Student: A lysine sits just past a glycine-containing loop in our target, the bacillithiol system redox-active protein YtxJ from an Acidobacteriota bacterium. What does a nanobody need to fit the site around it?

The target: MTTYQEIESKTKLEELIRSTREHPLLIFKHSNSCGISNRAFDEFQKYLDTPESASVGNYVIVVQNSREASDELERLTGIRHESPQAILVNKGKAIWSDSHMALKKGLLLDALKNLSL

The starting nanobody, numbered sequentially: QVQLVESGGGLVQAGGSLRLACIASGRTSGLSYMAWFRQAPGKEREFVAAILLRAGSTYYGESVKGRFTISRDNAKNTVYLQMNRLKPEDTAVYFCAAIERALLLTPDPSDYDFWGQGTQVTVSS

Modelled complex:
Amino acid sequence: MTTYQEIESKTKLEELIRSTREHPLLIFKHSNSCGISNRAFDEFQKYLDTPESASVGNYVIVVQNSREASDELERLTGIRHESPQAILVNKGKAIWSDSHMALKKGLLLDALKNLSL
Amino acid sequence: QVQLVESGGGLVQAGGSLRLACIASGRTSGLSYMAWFRQAPGKEREFVAAILLRAGSTYYGESVKGRFTISRDNAKNTVYLQMNRLKPEDTAVYFCAAIERALLLTPDPSDYDFWGQGTQVTVSS
Repeated sequence: MTTYQEIESKTKLEELIRSTREHPLLIFKHSNSCGISNRAFDEFQKYLDTPESASVGNYVIVVQNSREASDELERLTGIRHESPQAILVNKGKAIWSDSHMALKKGLLLDALKNLSL
Repeated sequence: QVQLVESGGGLVQAGGSLRLACIASGRTSGLSYMAWFRQAPGKEREFVAAILLRAGSTYYGESVKGRFTISRDNAKNTVYLQMNRLKPEDTAVYFCAAIERALLLTPDPSDYDFWGQGTQVTVSS
């Protein structure tokens, strides 16, 4: 079972993005007051139960807890903010993203295939 | 499939100014940063300046800070380097470079995906 950590600041976000030279990250943007986001978050937790999820660092931005980190990720990636939204980062680059009702366990697992080049 | 073409190099006396331009063409929508590097004879490529194309944030190497200005004309897919108060030490071939989808600035030339052919800048004493 893989755990996730919350990103609560712009500084932590930038540190983590730099770390992707060595290991990729999956970042999940979550709104805890949004029904669609809550359902996608349940799917994210199912994804964390898979052995494949251990191949990346798994992180969450809860928008209500850190608007700064959410806004900075949007500014850096150029990917319009959505919640729910998932973004895969490797070697300092956003290499995959998706949002809304498509964010199910299977889609998150399929996203990891982008790491094999 | 991005092509970068530099222009504006030349010979100038110390204290003078030059403006370099780099025109990007092809599939430019994925570019995140455009940058200038320079290489003097017998030296490694040195980071000069970069601009984050989406946000317009600018970054400078320490040796040019306060003298050089990088800017972008979005409509023309062009990045400029305004070089003021030029010194003989600024003599180099200046290269335009671009990188796709980089989230954070990198001054490392090996991280850049596309390069121009370079334009010579010579500053006489």

Tutor: That is the target's Lys93. In the starting model, the binder's CDR3 lies between its strand and two helices, with CDR2 alongside. All structures and outcomes here are computed, and none is measured. Each design is compared with the baseline, the best so far.

Student: Take D113I. The binder's Asp113 forms a salt bridge with Lys93.

Tutor: Predicted affinity falls, and no reliable pose emerges. Isoleucine cannot pair with a positive charge, so the lost salt bridge is the likely cause.

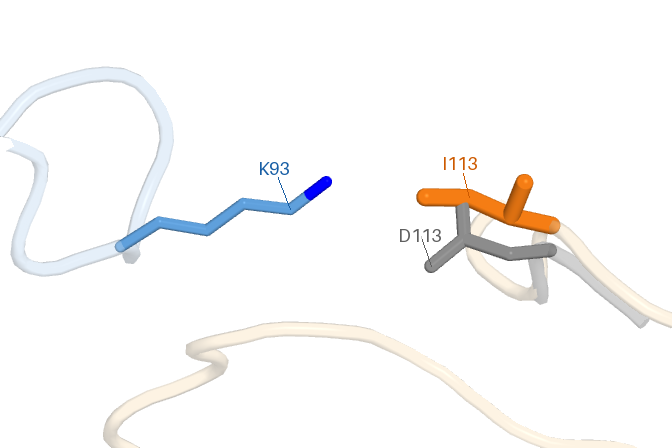
D113I beside the target's Lys93, with the old side chain gray, the new one orange and target residues blue. The close-ups each come from a single predicted structure, whose polar contacts are dashed; the text follows the consensus of the predictions, so the two can differ.

Student: What about R54Y+I99F+L104S? Arg54 rests on the target's Gly78, Ile99 grazes Lys93, and Leu104 packs against Glu14, Ile17, Arg18 and Leu76.

Tutor: This is computed to be unfavorable, and the binder's placement is uncertain. Serine is probably too small and polar to replace that leucine, though the other mutations may contribute.

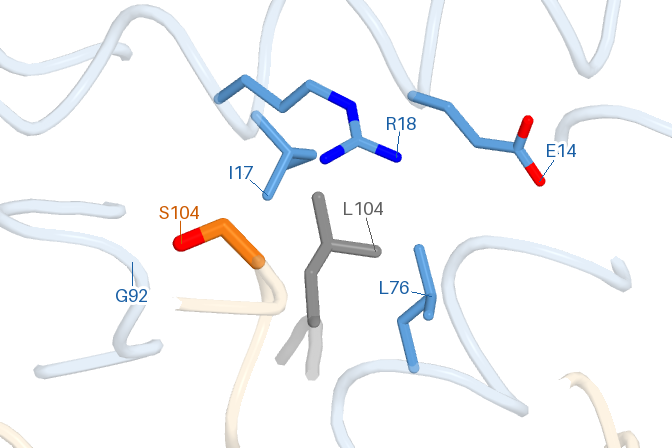
L104S with the target's Glu14, Ile17, Arg18 and Leu76.

Student: And Y33I? Tyr33, in CDR1, has no lasting contact with the target.

Tutor: By the model, the design is less likely to bind, and it lacks a trustworthy pose. The contacts don't explain why.

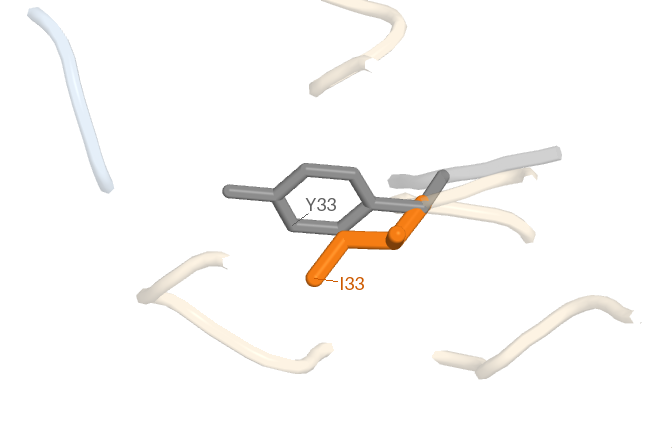
Y33I, with no target residue near enough to draw.

Student: How does A55Y+S57Y+D113I fare? Ala55 makes no consistent contact, Ser57 brushes the target's Arg75, and Asp113 pairs with Lys93.

Tutor: It is predicted to destabilize the complex, leaving the pose unresolved. D113I is computed to be unfavorable alone, so this says little about the tyrosines.

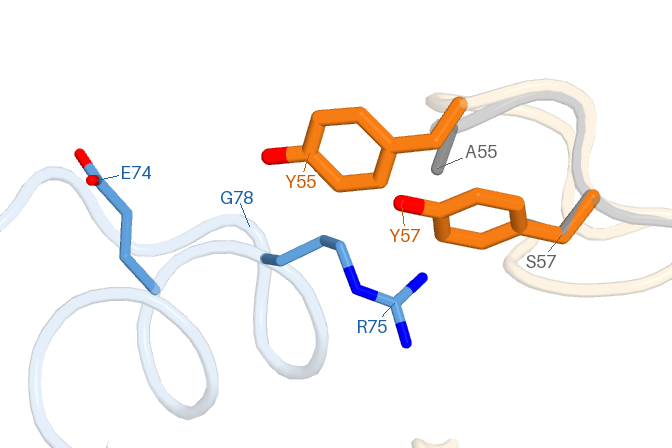
A55Y+S57Y laid onto the earlier pose, near the target's Glu74, Arg75 and Gly78.

Student: Consider I99W+R101Q+D113N. All three old residues meet Lys93: Ile99 lightly, Arg101 by packing and Asp113 by charge.

Tutor: Predicted affinity drops, with no dependable placement. Asparagine has roughly aspartate's shape without its charge, which fits a role for the salt bridge, but the bulky tryptophan could also be responsible.

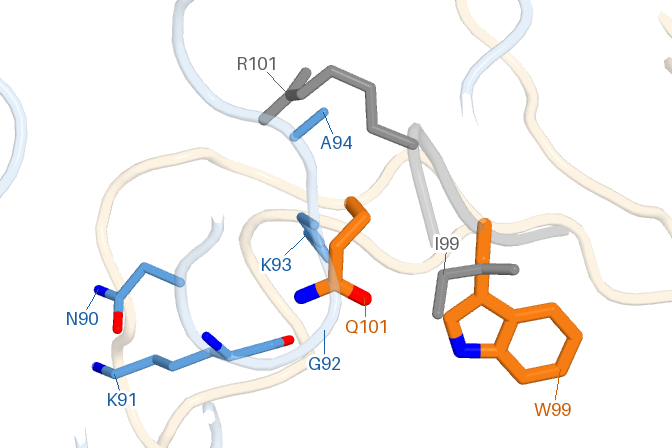
I99W+R101Q laid onto the earlier pose, near the target's Gly92, Lys93 and Ala94.

Student: What of L52H+R54N+A102L? Leu52 only skims Arg75, Arg54 lies on Gly78, and Ala102 skims Gly92 and Lys93.

Tutor: This is computed to be strongly favorable and becomes the baseline. His52 packs on the target's Leu76 and hydrogen-bonds to its backbone, Asn54 keeps the Gly78 contact, and Leu102 covers Gly92. The binder's Arg101 gains a backbone hydrogen bond with Ala94, although its charge sits near that of Lys93, and Leu103 loses packing on Gly92 and Lys93. The added hydrogen bonds and larger nonpolar side chain plausibly outweigh those costs, but no single mutation can be credited.

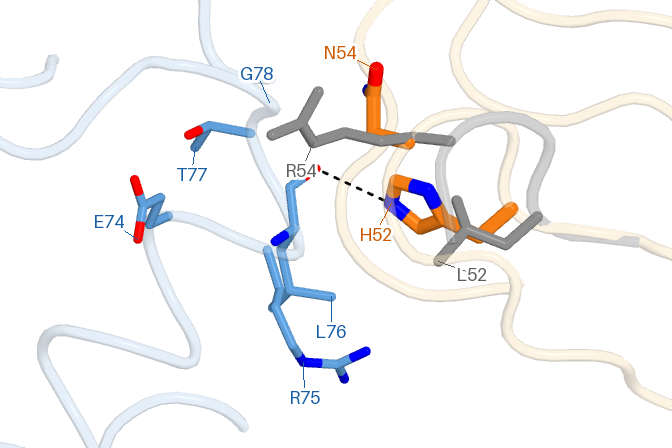
L52H+R54N with the target's Arg75, Leu76, Thr77 and Gly78.

Student: Suppose Y33I goes into this baseline, where Tyr33 still makes no regular contact.

Tutor: Here predicted affinity rises, and the mutation is kept. Ile33 has no stable contact either, but the binder's Leu102 and Leu103 now pack on Lys93, while Ile99 leaves it. The effect may be indirect, through the seating of CDR3, which could explain why it depends on the surrounding sequence.

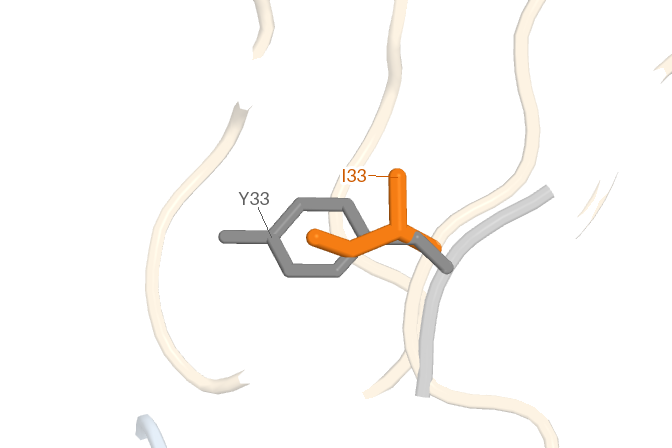
Y33I in the updated binder, with no target residue within drawing range.

Student: Then N54F+L103F+D111G? Asn54 touches Gly78 and, in this baseline, hydrogen-bonds to the Leu76 backbone. Asp111 forms a salt bridge with Arg21. Leu103 packs against Ile17, Leu76, Thr77, Val89, Gly92, Lys93 and Ala94, and shares a backbone hydrogen bond with Gly92.

Tutor: That design is far less likely to bind, by the model, which cannot place it reliably. It removes a hydrogen-bonding side chain and a charge partner, and phenylalanine may overfill the leucine's pocket. Any of these could matter.

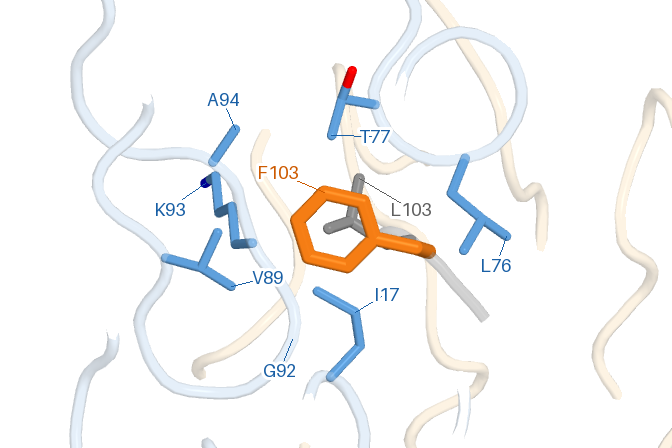
L103F among the target's Ile17, Leu76, Thr77, Val89 and Ala94.

Student: How about L104I alone? Leu104 lies against Glu14, Ile17, Arg18 and Leu76.

Tutor: Predicted affinity falls sharply. Ile104 retains only Ile17. The two side chains are equally large, but isoleucine branches nearer the backbone, so shape appears to matter beyond hydrophobicity.

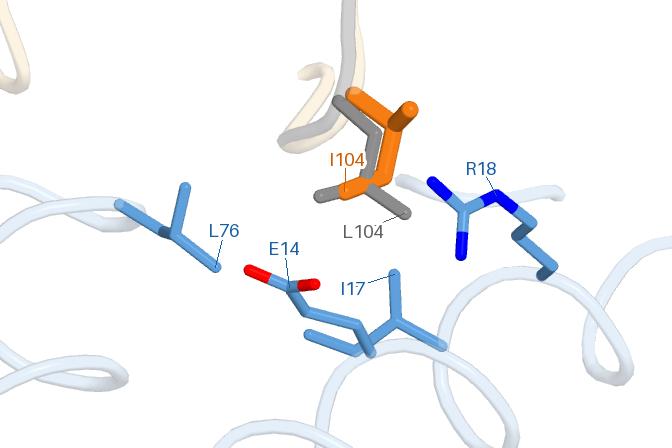
L104I with the target's Glu14, Ile17, Arg18 and Leu76.

Student: And R101K+L102Y+L104M? Arg101 packs on Lys93, Leu102 on Gly92 and Lys93, and Leu104 on the same four helical residues.

Tutor: The combination is computed to be highly unfavorable. Lys101 and Tyr102 preserve the packing, and the tyrosine adds a hydrogen bond to the target's Arg21, while Met104 loses Arg18. That loss echoes L104I, but these modest contact changes hardly explain so large a drop.

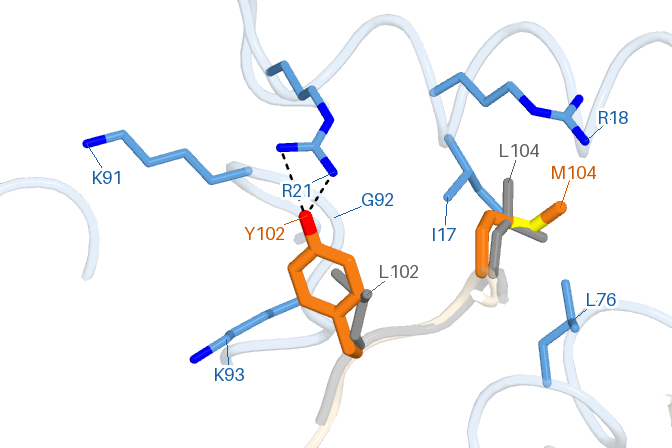
L102Y+L104M near the target's Ile17, Arg18, Arg21, Gly92 and Lys93.

Student: What happens with E100Q+R101V+L102S? Glu100 has a backbone hydrogen bond to Lys93, Arg101 leans on that lysine, and Leu102 covers both it and Gly92.

Tutor: They are predicted to destabilize the complex greatly, and no clear pose remains. Shorter side chains at 101 and 102 may leave too little packing, and losing the acid near Lys93 could add to that.

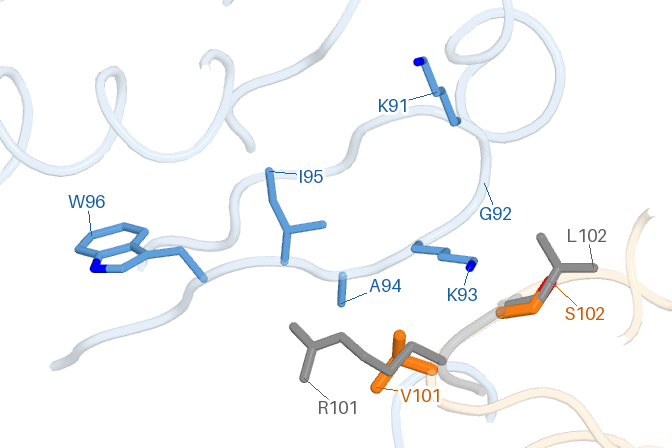
R101V+L102S beside the target's Gly92, Lys93 and Ala94.

Student: Take I33Y+L102G+L104A. Ile33 makes no sustained contact, Leu102 meets Gly92 and Lys93, and Leu104 meets Glu14, Ile17, Arg18 and Leu76.

Tutor: Predicted affinity is much lower, and the binding arrangement is in doubt. The design undoes the earlier gain at 33 and trims away two leucines, probably stripping CDR3 of much of its nonpolar contact.

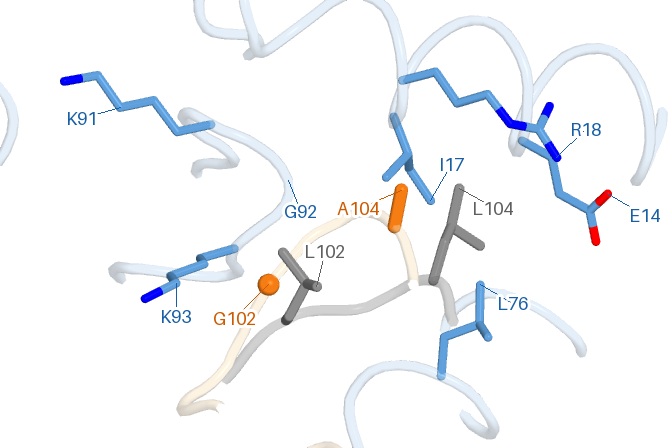
L102G+L104A laid onto the earlier pose, near the target's Ile17, Leu76, Gly92 and Lys93.

Student: What about R101L+L102M+P107L? Arg101 sits against Lys93, Leu102 against Gly92 and Lys93, and Pro107 has no persistent contact.

Tutor: This set is predicted to stabilize the complex and becomes the baseline. Leu101 packs on Lys93 and makes a backbone hydrogen bond with Ala94. Met102 keeps both contacts, Leu107 finds no regular partner, and Leu103 slips off Lys93. Leucine at 101 may suit the lysine's hydrocarbon stem without repelling its charge, though the three effects cannot be separated.

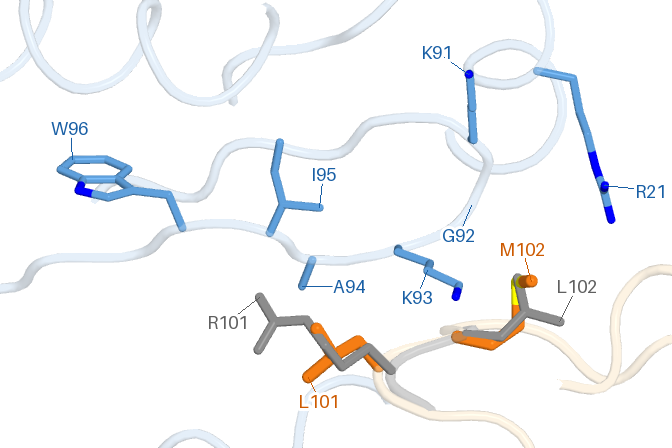
R101L+L102M with the target's Gly92, Lys93 and Ala94.

Student: And L103F+T106E+D113E? Leu103 nestles among Ile17, Leu76, Thr77, Val89 and Ala94, with its backbone bonded to Gly92. Thr106 grazes Arg21, and Asp113 pairs with Lys93.

Tutor: By the model, binding is much less likely, with no convincing pose. Phenylalanine may again crowd the pocket, though it never appears alone. Glutamate at 113 keeps the charge, but its extra length could misplace it.

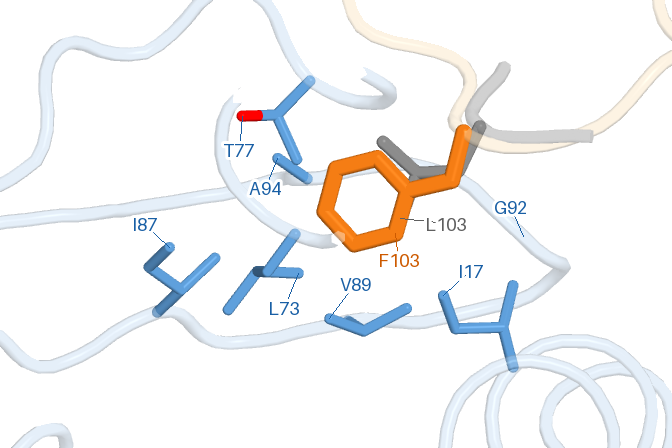
L103F surrounded by the target's Ile17, Leu73, Thr77, Ile87 and Val89.

Student: How does A55W+L104Y+D113W do? Ala55 now packs on Arg75, Leu104 on Glu14, Ile17, Arg18 and Leu76, and Asp113 keeps its salt bridge.

Tutor: It is computed to be very unfavorable, and its position on the target is unsettled. Three aromatic side chains may be too bulky here, and Lys93 loses its charge partner.

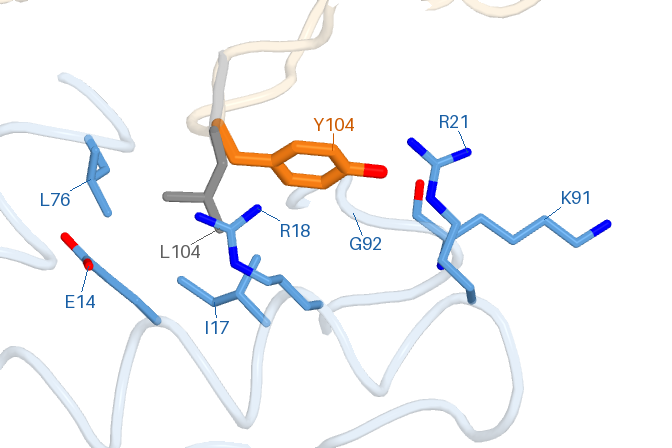
L104Y laid onto the earlier pose, near the target's Glu14, Ile17, Arg18 and Leu76.

Student: Which design comes out best overall?

Tutor: The one carrying Y33I+L52H+R54N+R101L+A102M+P107L relative to the start. Its predicted affinity is far higher, and its interface is modelled with confidence.

Its sequence: QVQLVESGGGLVQAGGSLRLACIASGRTSGLSIMAWFRQAPGKEREFVAAIHLNAGSTYYGESVKGRFTISRDNAKNTVYLQMNRLKPEDTAVYFCAAIELMLLLTLDPSDYDFWGQGTQVTVSS

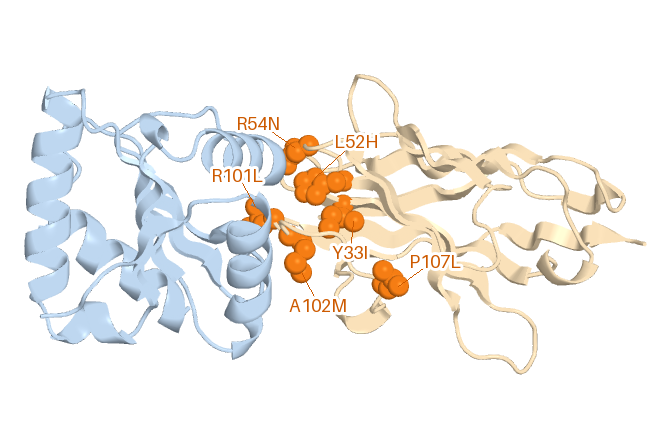
The final complex, with the target pale blue, the binder pale orange and side chains that differ from the start as orange spheres.

Student: So what does this target want from a binder?

Tutor: The predictions favor two leucines at the heart of CDR3. Leu103 fills the pocket lined by the target's Ile17, Leu76, Thr77, Val89 and Ala94, while Leu104 spans Glu14, Ile17, Arg18 and Leu76. Beside them, the best design has medium-sized nonpolar side chains at 101 and 102 against Lys93 and Gly92, and backbone hydrogen bonds run from 100, 101 and 103 to that stretch of the target.

Around this core, the model favors Asp113 opposite Lys93. Asp111 pairs with Arg21, although its contribution is never isolated. In CDR2, the polar His52 and Asn54 reach the Leu76 backbone, and Ala55 rests on Arg75. Isoleucine at 33 is favored only with the changes at 52, 54 and 102 in place.

The predictions argue most directly against swapping Leu104 for even its isomer, or Asp113 for a nonpolar residue. With less certainty, since these mutations come in groups, they also discourage aromatic rings at 103 or 104 and very small side chains at 102 or 104.